Tuning a nanobody against bacterial ribosomal protein bS18

The target is the bacterial small ribosomal subunit protein bS18: MNKKSGRDSGLAMPKRRKSDPLVAAKIEFVDYKDVNLLRKFLSESGKILPARITGTSRTNQRMITKAIKRARAIGLLPFSGNS

The starting nanobody, numbered sequentially along its chain: QVQLQESGGGLVQAGGSLRLSCAASERTFSLYDMGWFRQGPGKEREFAAAIMWINGRTYYADSVKGRFTISRDNDKNTVYLQMNSLKPDDTAVYYCAALDLPSLSQLRRPEGYDYWGQGTQVTVSS

In silico complex, binder last:
């Protein structure tokens, strides 16, 4: 006994989410050398905060994650603290 | 560098309401935790309310919980403090503050905040 009728469909996708912190800050590109910006997306233990926590869109989350990993590789940011 | 400017203070009778505003001069305002602190006559500056940039989570001092509401509008780079059911003990200079590096342990501590406004006077008469 399943009902699937009455659902609206076919709406245009929004171009940008207002809750996305990079959209709200009008940041289109993330410089992996901008340590102050990148640290805002790390927990106190140095873990990359998940998108559901920060409200970051999927595309912007990928960009932030890539930038953080680059910064870690050259010593600008710590890896997560497991100790 | 962040510049913060409070407004909306004034004289109000006990039981009344005021809404304070704090405008920020920072494009990345959406990435700051924001707080309201107050300093009454002859008292130290004390925590009133804070709002995290992450998920908009809010925190309140016990003395204002249920009466004050902090909110933010990232499009306007503004944080608000709605103050209801005001008491004479709420008389103070109210300061807006910004915390650059998010830290839950520092949200309630004035010493943890990086940028401060000049303050706006709120006076609650009997």
């Amino acid at each position: 006994m399943n009902k699937k009728s009455g659902r609206d469909s076919g709406l245009a996708m929004p171009k940008r989410r207002k809750s996305d912190p990079l959209v709200a800050a009008k940041i289109e590109f993330v410089d992996y050398k901008d340590v102050n910006l990148l640290r805002k997306f790390l927990s106190e233990s140095g873990k990359i905060l998940p998108a559901r926590i920060t409200g970051t869109s999927r595309t912007n989350q990928r960009m932030i994650t890539k930038a953080i990993k680059r910064a870690r590789a050259i010593g600008l940011l710590p890896f997560s603290g497991n100790s | 560098q962040v510049q913060l400017q409070e407004s909306g203070g004034g004289l109000v009778q006990a039981g009344g309401s005021l809404r304070l505003s704090c405008a920020a001069s920072e494009r990345t305002f959406s990435l700051y935790d924001m707080g309201w602190f107050r300093q009454g006559p002859g008292k130290e500056r004390e925590f009133a309310a804070a709002i995290m940039w992450i998920n908009g989570r809010t925190y309140y001092a016990d003395s204002v919980k249920g009466r004050f509401t902090i909110s933010r509008d990232n499009d306007k780079n503004t944080v608000y403090l709605q103050m209801n059911s005001l008491k004479p003990d709420d008389t103070a200079v109210y300061y807006c503050a910004a915390l650059d590096l998010p830290s839950l342990s520092q949200l309630r501590r004035p010493e943890g905040y990086d940028y401060w406004g000049q303050g706006t006077q709120v006076t609650v008469s009997s």

None of these binders has been made or tested; all structures and binding effects are computed predictions.

Q: In which direction does the binder replacement Arg27Leu shift affinity?

A: Neither; predicted affinity is about the same. This CDR1 arginine only grazes the target's Ala24 and Ala25, and leucine makes no lasting contact, so little seems to be at stake. The parent sequence, meaning the best design so far, keeps Arg27.

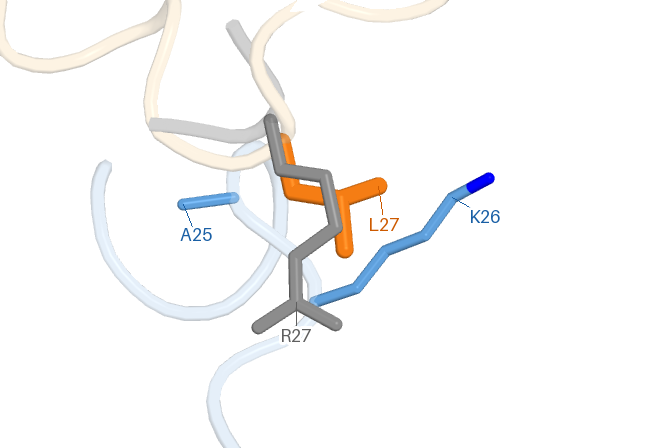
Arg27Leu, with the old side chain in gray, the new one in orange, and target Ala25 and Lys26 in blue. Here and below, any dashes link polar atoms that lie close in one sampled model; the text goes by what most predictions agree on, which may be fewer bonds.

Q: Does the mutant with Leu31Phe and Tyr32Leu outperform the parent sequence?

A: No, it is predicted to underperform. In CDR1, Leu31 rests against target Pro21, Lys40 and Phe41 and makes a backbone hydrogen bond to Lys40, which the binder's Tyr32 merely brushes. The mutant cannot be placed reliably on the target, perhaps because phenylalanine is too bulky here.

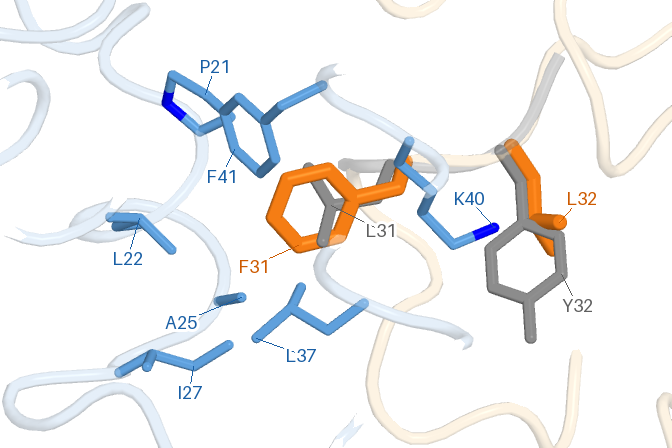
Leu31Phe and Tyr32Leu near target Pro21, Leu37, Lys40 and Phe41.

Q: Which binds more strongly, the parent sequence or the mutant with Thr28Asn and Leu31Phe?

A: The parent sequence, by prediction. Its CDR1 Thr28 leans on target Ala25, while the mutant has no dependable binding mode. Suspicion falls on Leu31Phe, shared with the previous mutant, though neither isolates it.

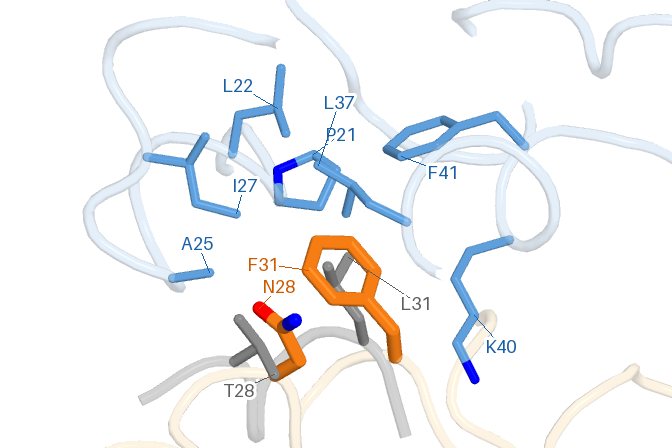
Thr28Asn and Leu31Phe near target Pro21, Ala25, Ile27 and Lys40.

Q: Could Ser30Glu with Asp100Glu cost the binder some of its grip?

A: Yes, the modelled grip loosens. Ser30 in CDR1 hydrogen bonds to the backbone of target Pro21, and Asp100 in CDR3 forms a salt bridge with target Lys40. The longer glutamates may not fit these spacings, but their placement is too uncertain to tell.

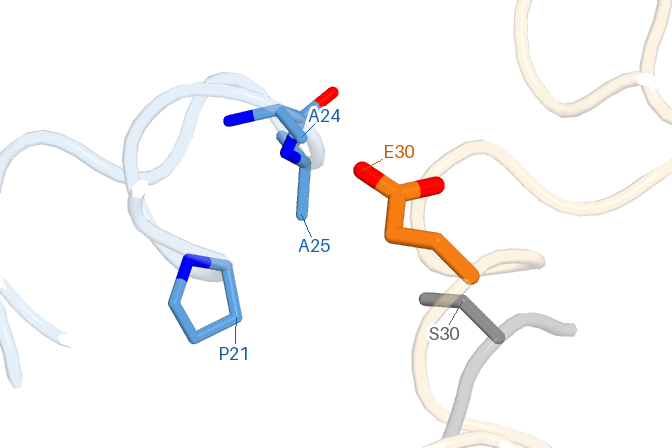
Ser30Glu beside target Pro21, Ala24 and Ala25.

Q: Is the Asp100Ser mutant a weaker or stronger partner?

A: Apparently neither, in the prediction. Serine gives up the salt bridge to target Lys40 but keeps the backbone hydrogen bond to it, suggesting that the charge adds little in this setting. The starting nanobody remains the parent sequence.

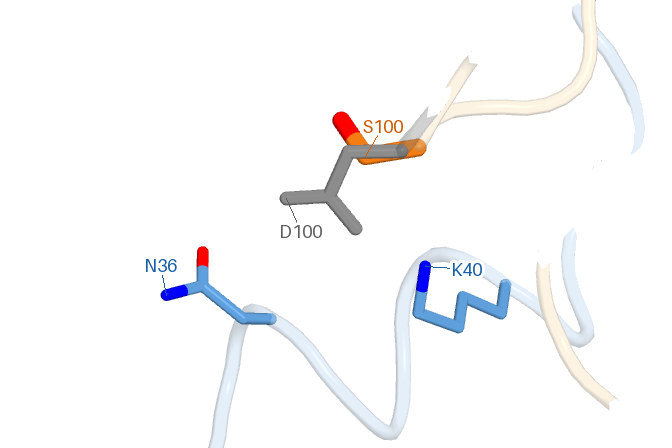
Asp100Ser beside target Asn36 and Lys40.

Q: Which way do Ser30Asn and Ser103Leu together move affinity?

A: Upward; predicted affinity rises. The binder's Asn30 keeps serine's hydrogen bond to the target's Pro21 backbone and its contact with Ala24, and also reaches Ala25. In CDR3, Leu103 trades a hydrogen bond with target Glu44 for packing against it, while the binder's Ser105 gains a backbone hydrogen bond to that glutamate. Both larger side chains plausibly cover more surface, and both join the parent sequence.

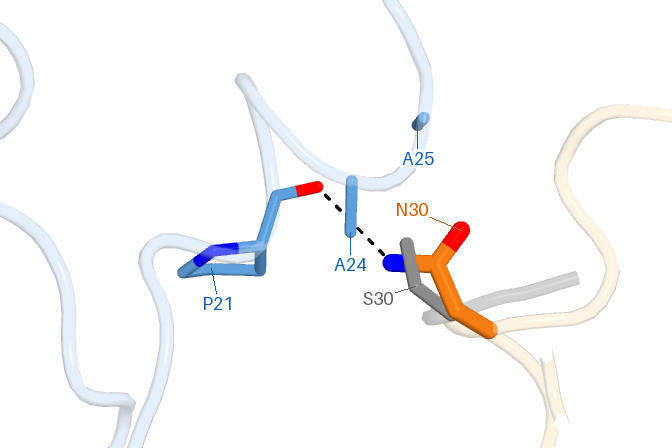
Ser30Asn beside target Pro21, Ala24 and Ala25.

Q: Is it fair to say that Leu31Glu with Leu103Arg beats the parent sequence?

A: No, it is predicted to bind far more weakly. The binder's Leu31 now lies against target Pro21, Ala25 and Lys40, and its Leu103 against target Glu44. Opposite charges might seem to suit that lysine and glutamate, yet no convincing complex emerges. Burying a charge where leucine sat probably costs more than pairing repays.

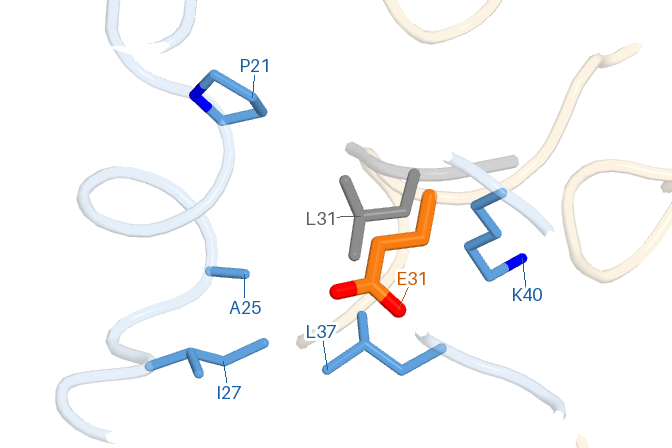
Leu31Glu, laid onto the parent's pose, near target Pro21, Ala25 and Lys40.

Q: How does the mutant with Asn55Val and Leu103Ser rank against the parent sequence?

A: The parent sequence is expected to bind more strongly. Position 55 in CDR2 only skims target Ile53 with either side chain. Ser103, however, has no stable contact to replace leucine's packing against target Glu44, making it the likelier cause.

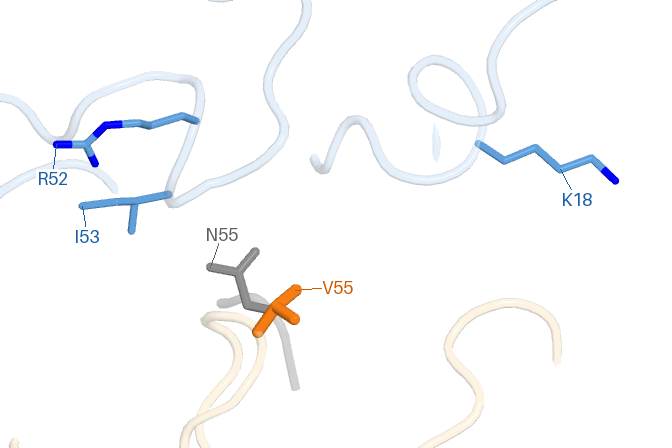
Asn55Val near target Lys18, Arg52 and Ile53.

Q: Could Asn30Trp with Leu104Arg loosen the binder's hold?

A: Yes, the predicted hold is much looser, with no trustworthy bound arrangement. The binder's Leu104, in CDR3, hardly meets target Glu44, whereas its Asn30 sits close against the helix bearing target Pro21, Ala24 and Ala25. Tryptophan may be too large there, although the arginine could also contribute.

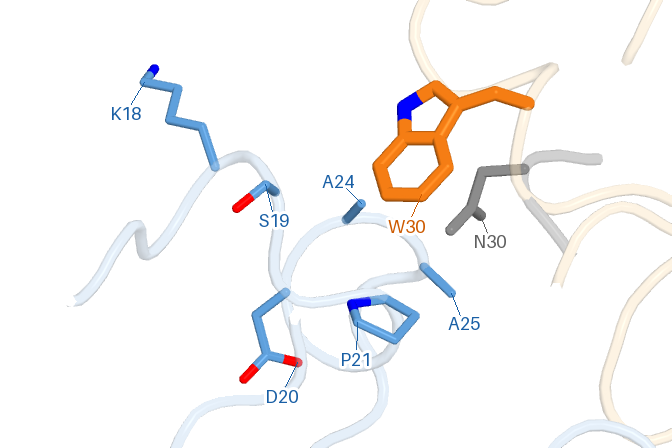
Asn30Trp near target Asp20, Pro21, Ala24 and Ala25.

Q: Do Leu101Val and Leu104Lys make a weaker or stronger partner?

A: Stronger, the prediction suggests. In CDR3, Val101 retains leucine's contact with target Arg39 and adds Asn36 on the same helix. The binder's Lys104 turns a glancing touch on target Glu44 into a backbone hydrogen bond. The compact valine may seat the loop better, and lysine may suit its acidic neighbor, though no salt bridge appears. Both replacements are carried forward.

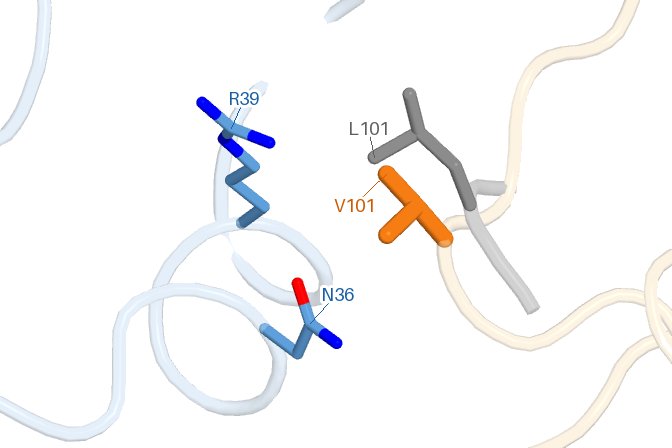
Leu101Val beside target Asn36 and Arg39.

Q: In which direction does Thr28Arg shift affinity?

A: Upward; computed affinity rises. Threonine touches only target Ala25. Arginine keeps that contact, extends along target Ile27 and forms a salt bridge with target Asp34. Its long nonpolar stem and charged tip seem well matched to a hydrophobic patch with an acid beyond it. This single replacement earns the credit and enters the parent sequence.

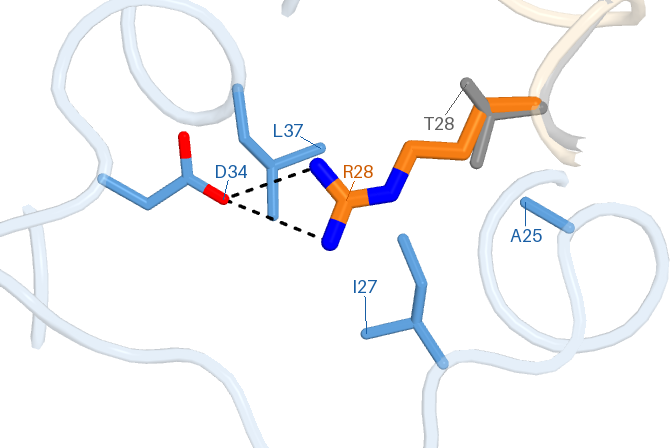
Thr28Arg near target Ala25, Ile27, Asp34 and Leu37.

Q: Does the mutant with Leu31Val and Leu103Asn outperform the parent sequence?

A: No, its predicted binding is far weaker, and its position on the target is unresolved. Valine may be too short to span target Pro21, Ala25 and Lys40 as leucine does, while polar asparagine may pack poorly against target Glu44.

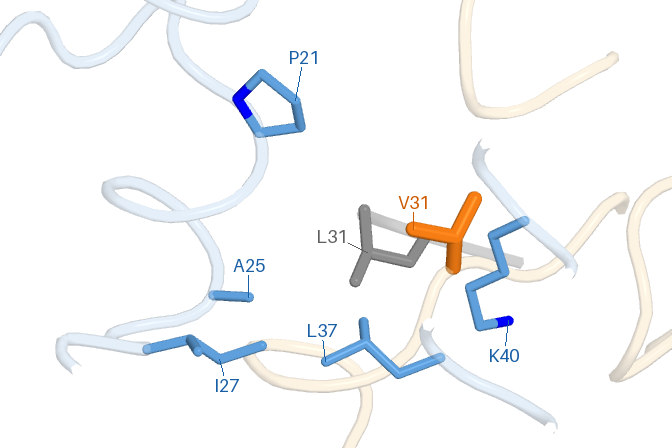
Leu31Val, laid onto the parent's pose, near target Pro21, Ala25 and Lys40.

Q: Which binds more strongly, the parent sequence or the mutant with Arg28Thr and Leu103Ser?

A: The parent sequence, by a wide predicted margin. Both replacements restore starting residues. The binder's Thr28 still meets target Ala25 but loses Ile27 and the Asp34 salt bridge. Its Ser103 hydrogen bonds to target Glu44 in place of leucine's packing, which apparently does not compensate.

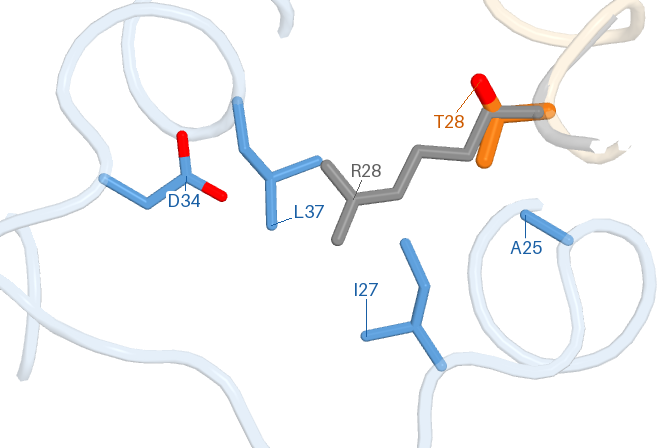
Arg28Thr near target Ala25, Ile27, Asp34 and Leu37.

Q: Could Arg28His with Leu103Ser cost the binder some grip?

A: Yes, the modelled grip loosens greatly. Histidine preserves packing with target Ala25 and Ile27 but, being shorter and mostly neutral, offers no salt bridge to Asp34. The binder's Ser103 again hydrogen bonds to target Glu44, and its Asp100 loses a hydrogen bond that the parent makes to target Asn36. Any of these changes may contribute.

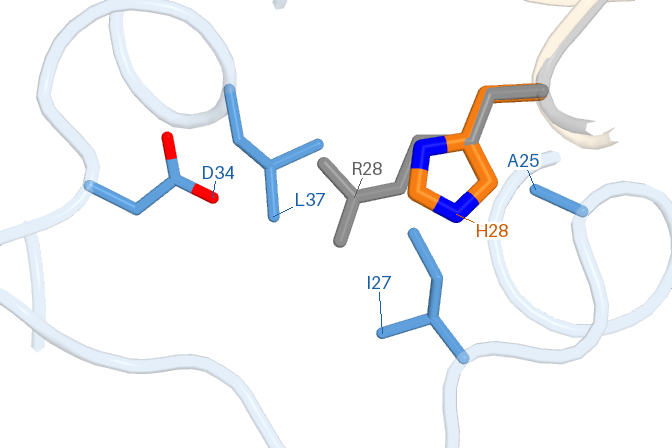
Arg28His near target Ala25, Ile27, Asp34 and Leu37.

Q: Is the mutant with Arg28Lys and Ile54Leu a weaker or stronger partner?

A: Much weaker, according to the prediction. Lysine lies along target Ala25 and Ile27 yet misses Asp34, so positive charge alone seems insufficient. In CDR2, Leu54 keeps the contact with target Ile53 and adds Thr54, but the binder's Trp53 loses its own contact with that threonine. In CDR3, Val101 leaves target Arg39, and Ser105 loses its backbone hydrogen bond to target Glu44. Either replacement could be behind these scattered losses.

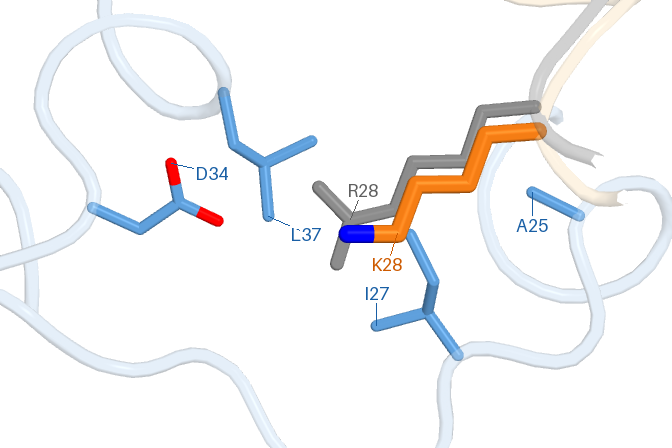
Arg28Lys near target Ala25, Ile27, Asp34 and Leu37.

Q: Which way do Pro102Tyr and Lys104Leu move affinity?

A: Downward; predicted affinity drops sharply. In CDR3, Pro102 sits against target Lys40, whereas tyrosine meets target Ser43 instead, and the binder's Asp100 loses its hydrogen bond to target Asn36. Leu104 keeps the backbone bond to target Glu44, so losing the compact, loop-stiffening proline looks the likelier cause.

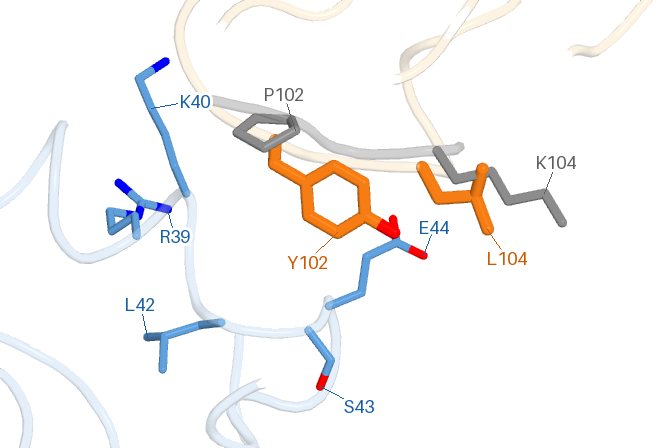
Pro102Tyr and Lys104Leu near target Arg39, Lys40, Ser43 and Glu44.

The best design overall carries Thr28Arg, Ser30Asn, Leu101Val, Ser103Leu and Leu104Lys. It is predicted to bind far better than the starting nanobody, with moderate confidence in the modelled interface.

Its sequence: QVQLQESGGGLVQAGGSLRLSCAASERRFNLYDMGWFRQGPGKEREFAAAIMWINGRTYYADSVKGRFTISRDNDKNTVYLQMNSLKPDDTAVYYCAALDVPLKSQLRRPEGYDYWGQGTQVTVSS

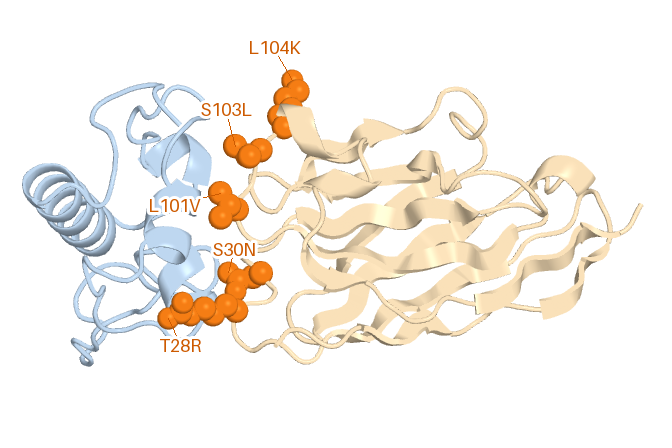
The final complex, with the target in pale blue, the binder in pale orange, and side chains that differ from the start as orange spheres.

What does bS18 want from a binder? In CDR1, the predictions favor arginine at 28, which reaches across target Ala25 and Ile27 to Asp34 and is the only gain traced to a single replacement. They also favor a modest polar residue such as asparagine at 30, bonding to the target's Pro21 backbone, and leucine at 31 against target Pro21, Ala25 and Lys40. In CDR2, Trp53, never varied, spans target Pro21, Lys40, Phe41 and Thr54, while Ile54 covers target Ile53.

In CDR3, the favored pattern is nonpolar packing, with Val101 on target Asn36 and Arg39, Pro102 on target Lys40, and Leu103 on target Glu44. The binder's Lys104 and Ser105 hold that glutamate through backbone hydrogen bonds. Its Asp100 engages target Asn36 and Lys40, although its charge appears dispensable in the starting design.

The predictions argue against substitutes for the binder's Arg28, even lysine; bulky or acidic residues at 30; larger, smaller or charged residues at 31; tyrosine at 102; and polar or charged residues at 103. These cautions all come from paired replacements, so the blame at each position remains an inference.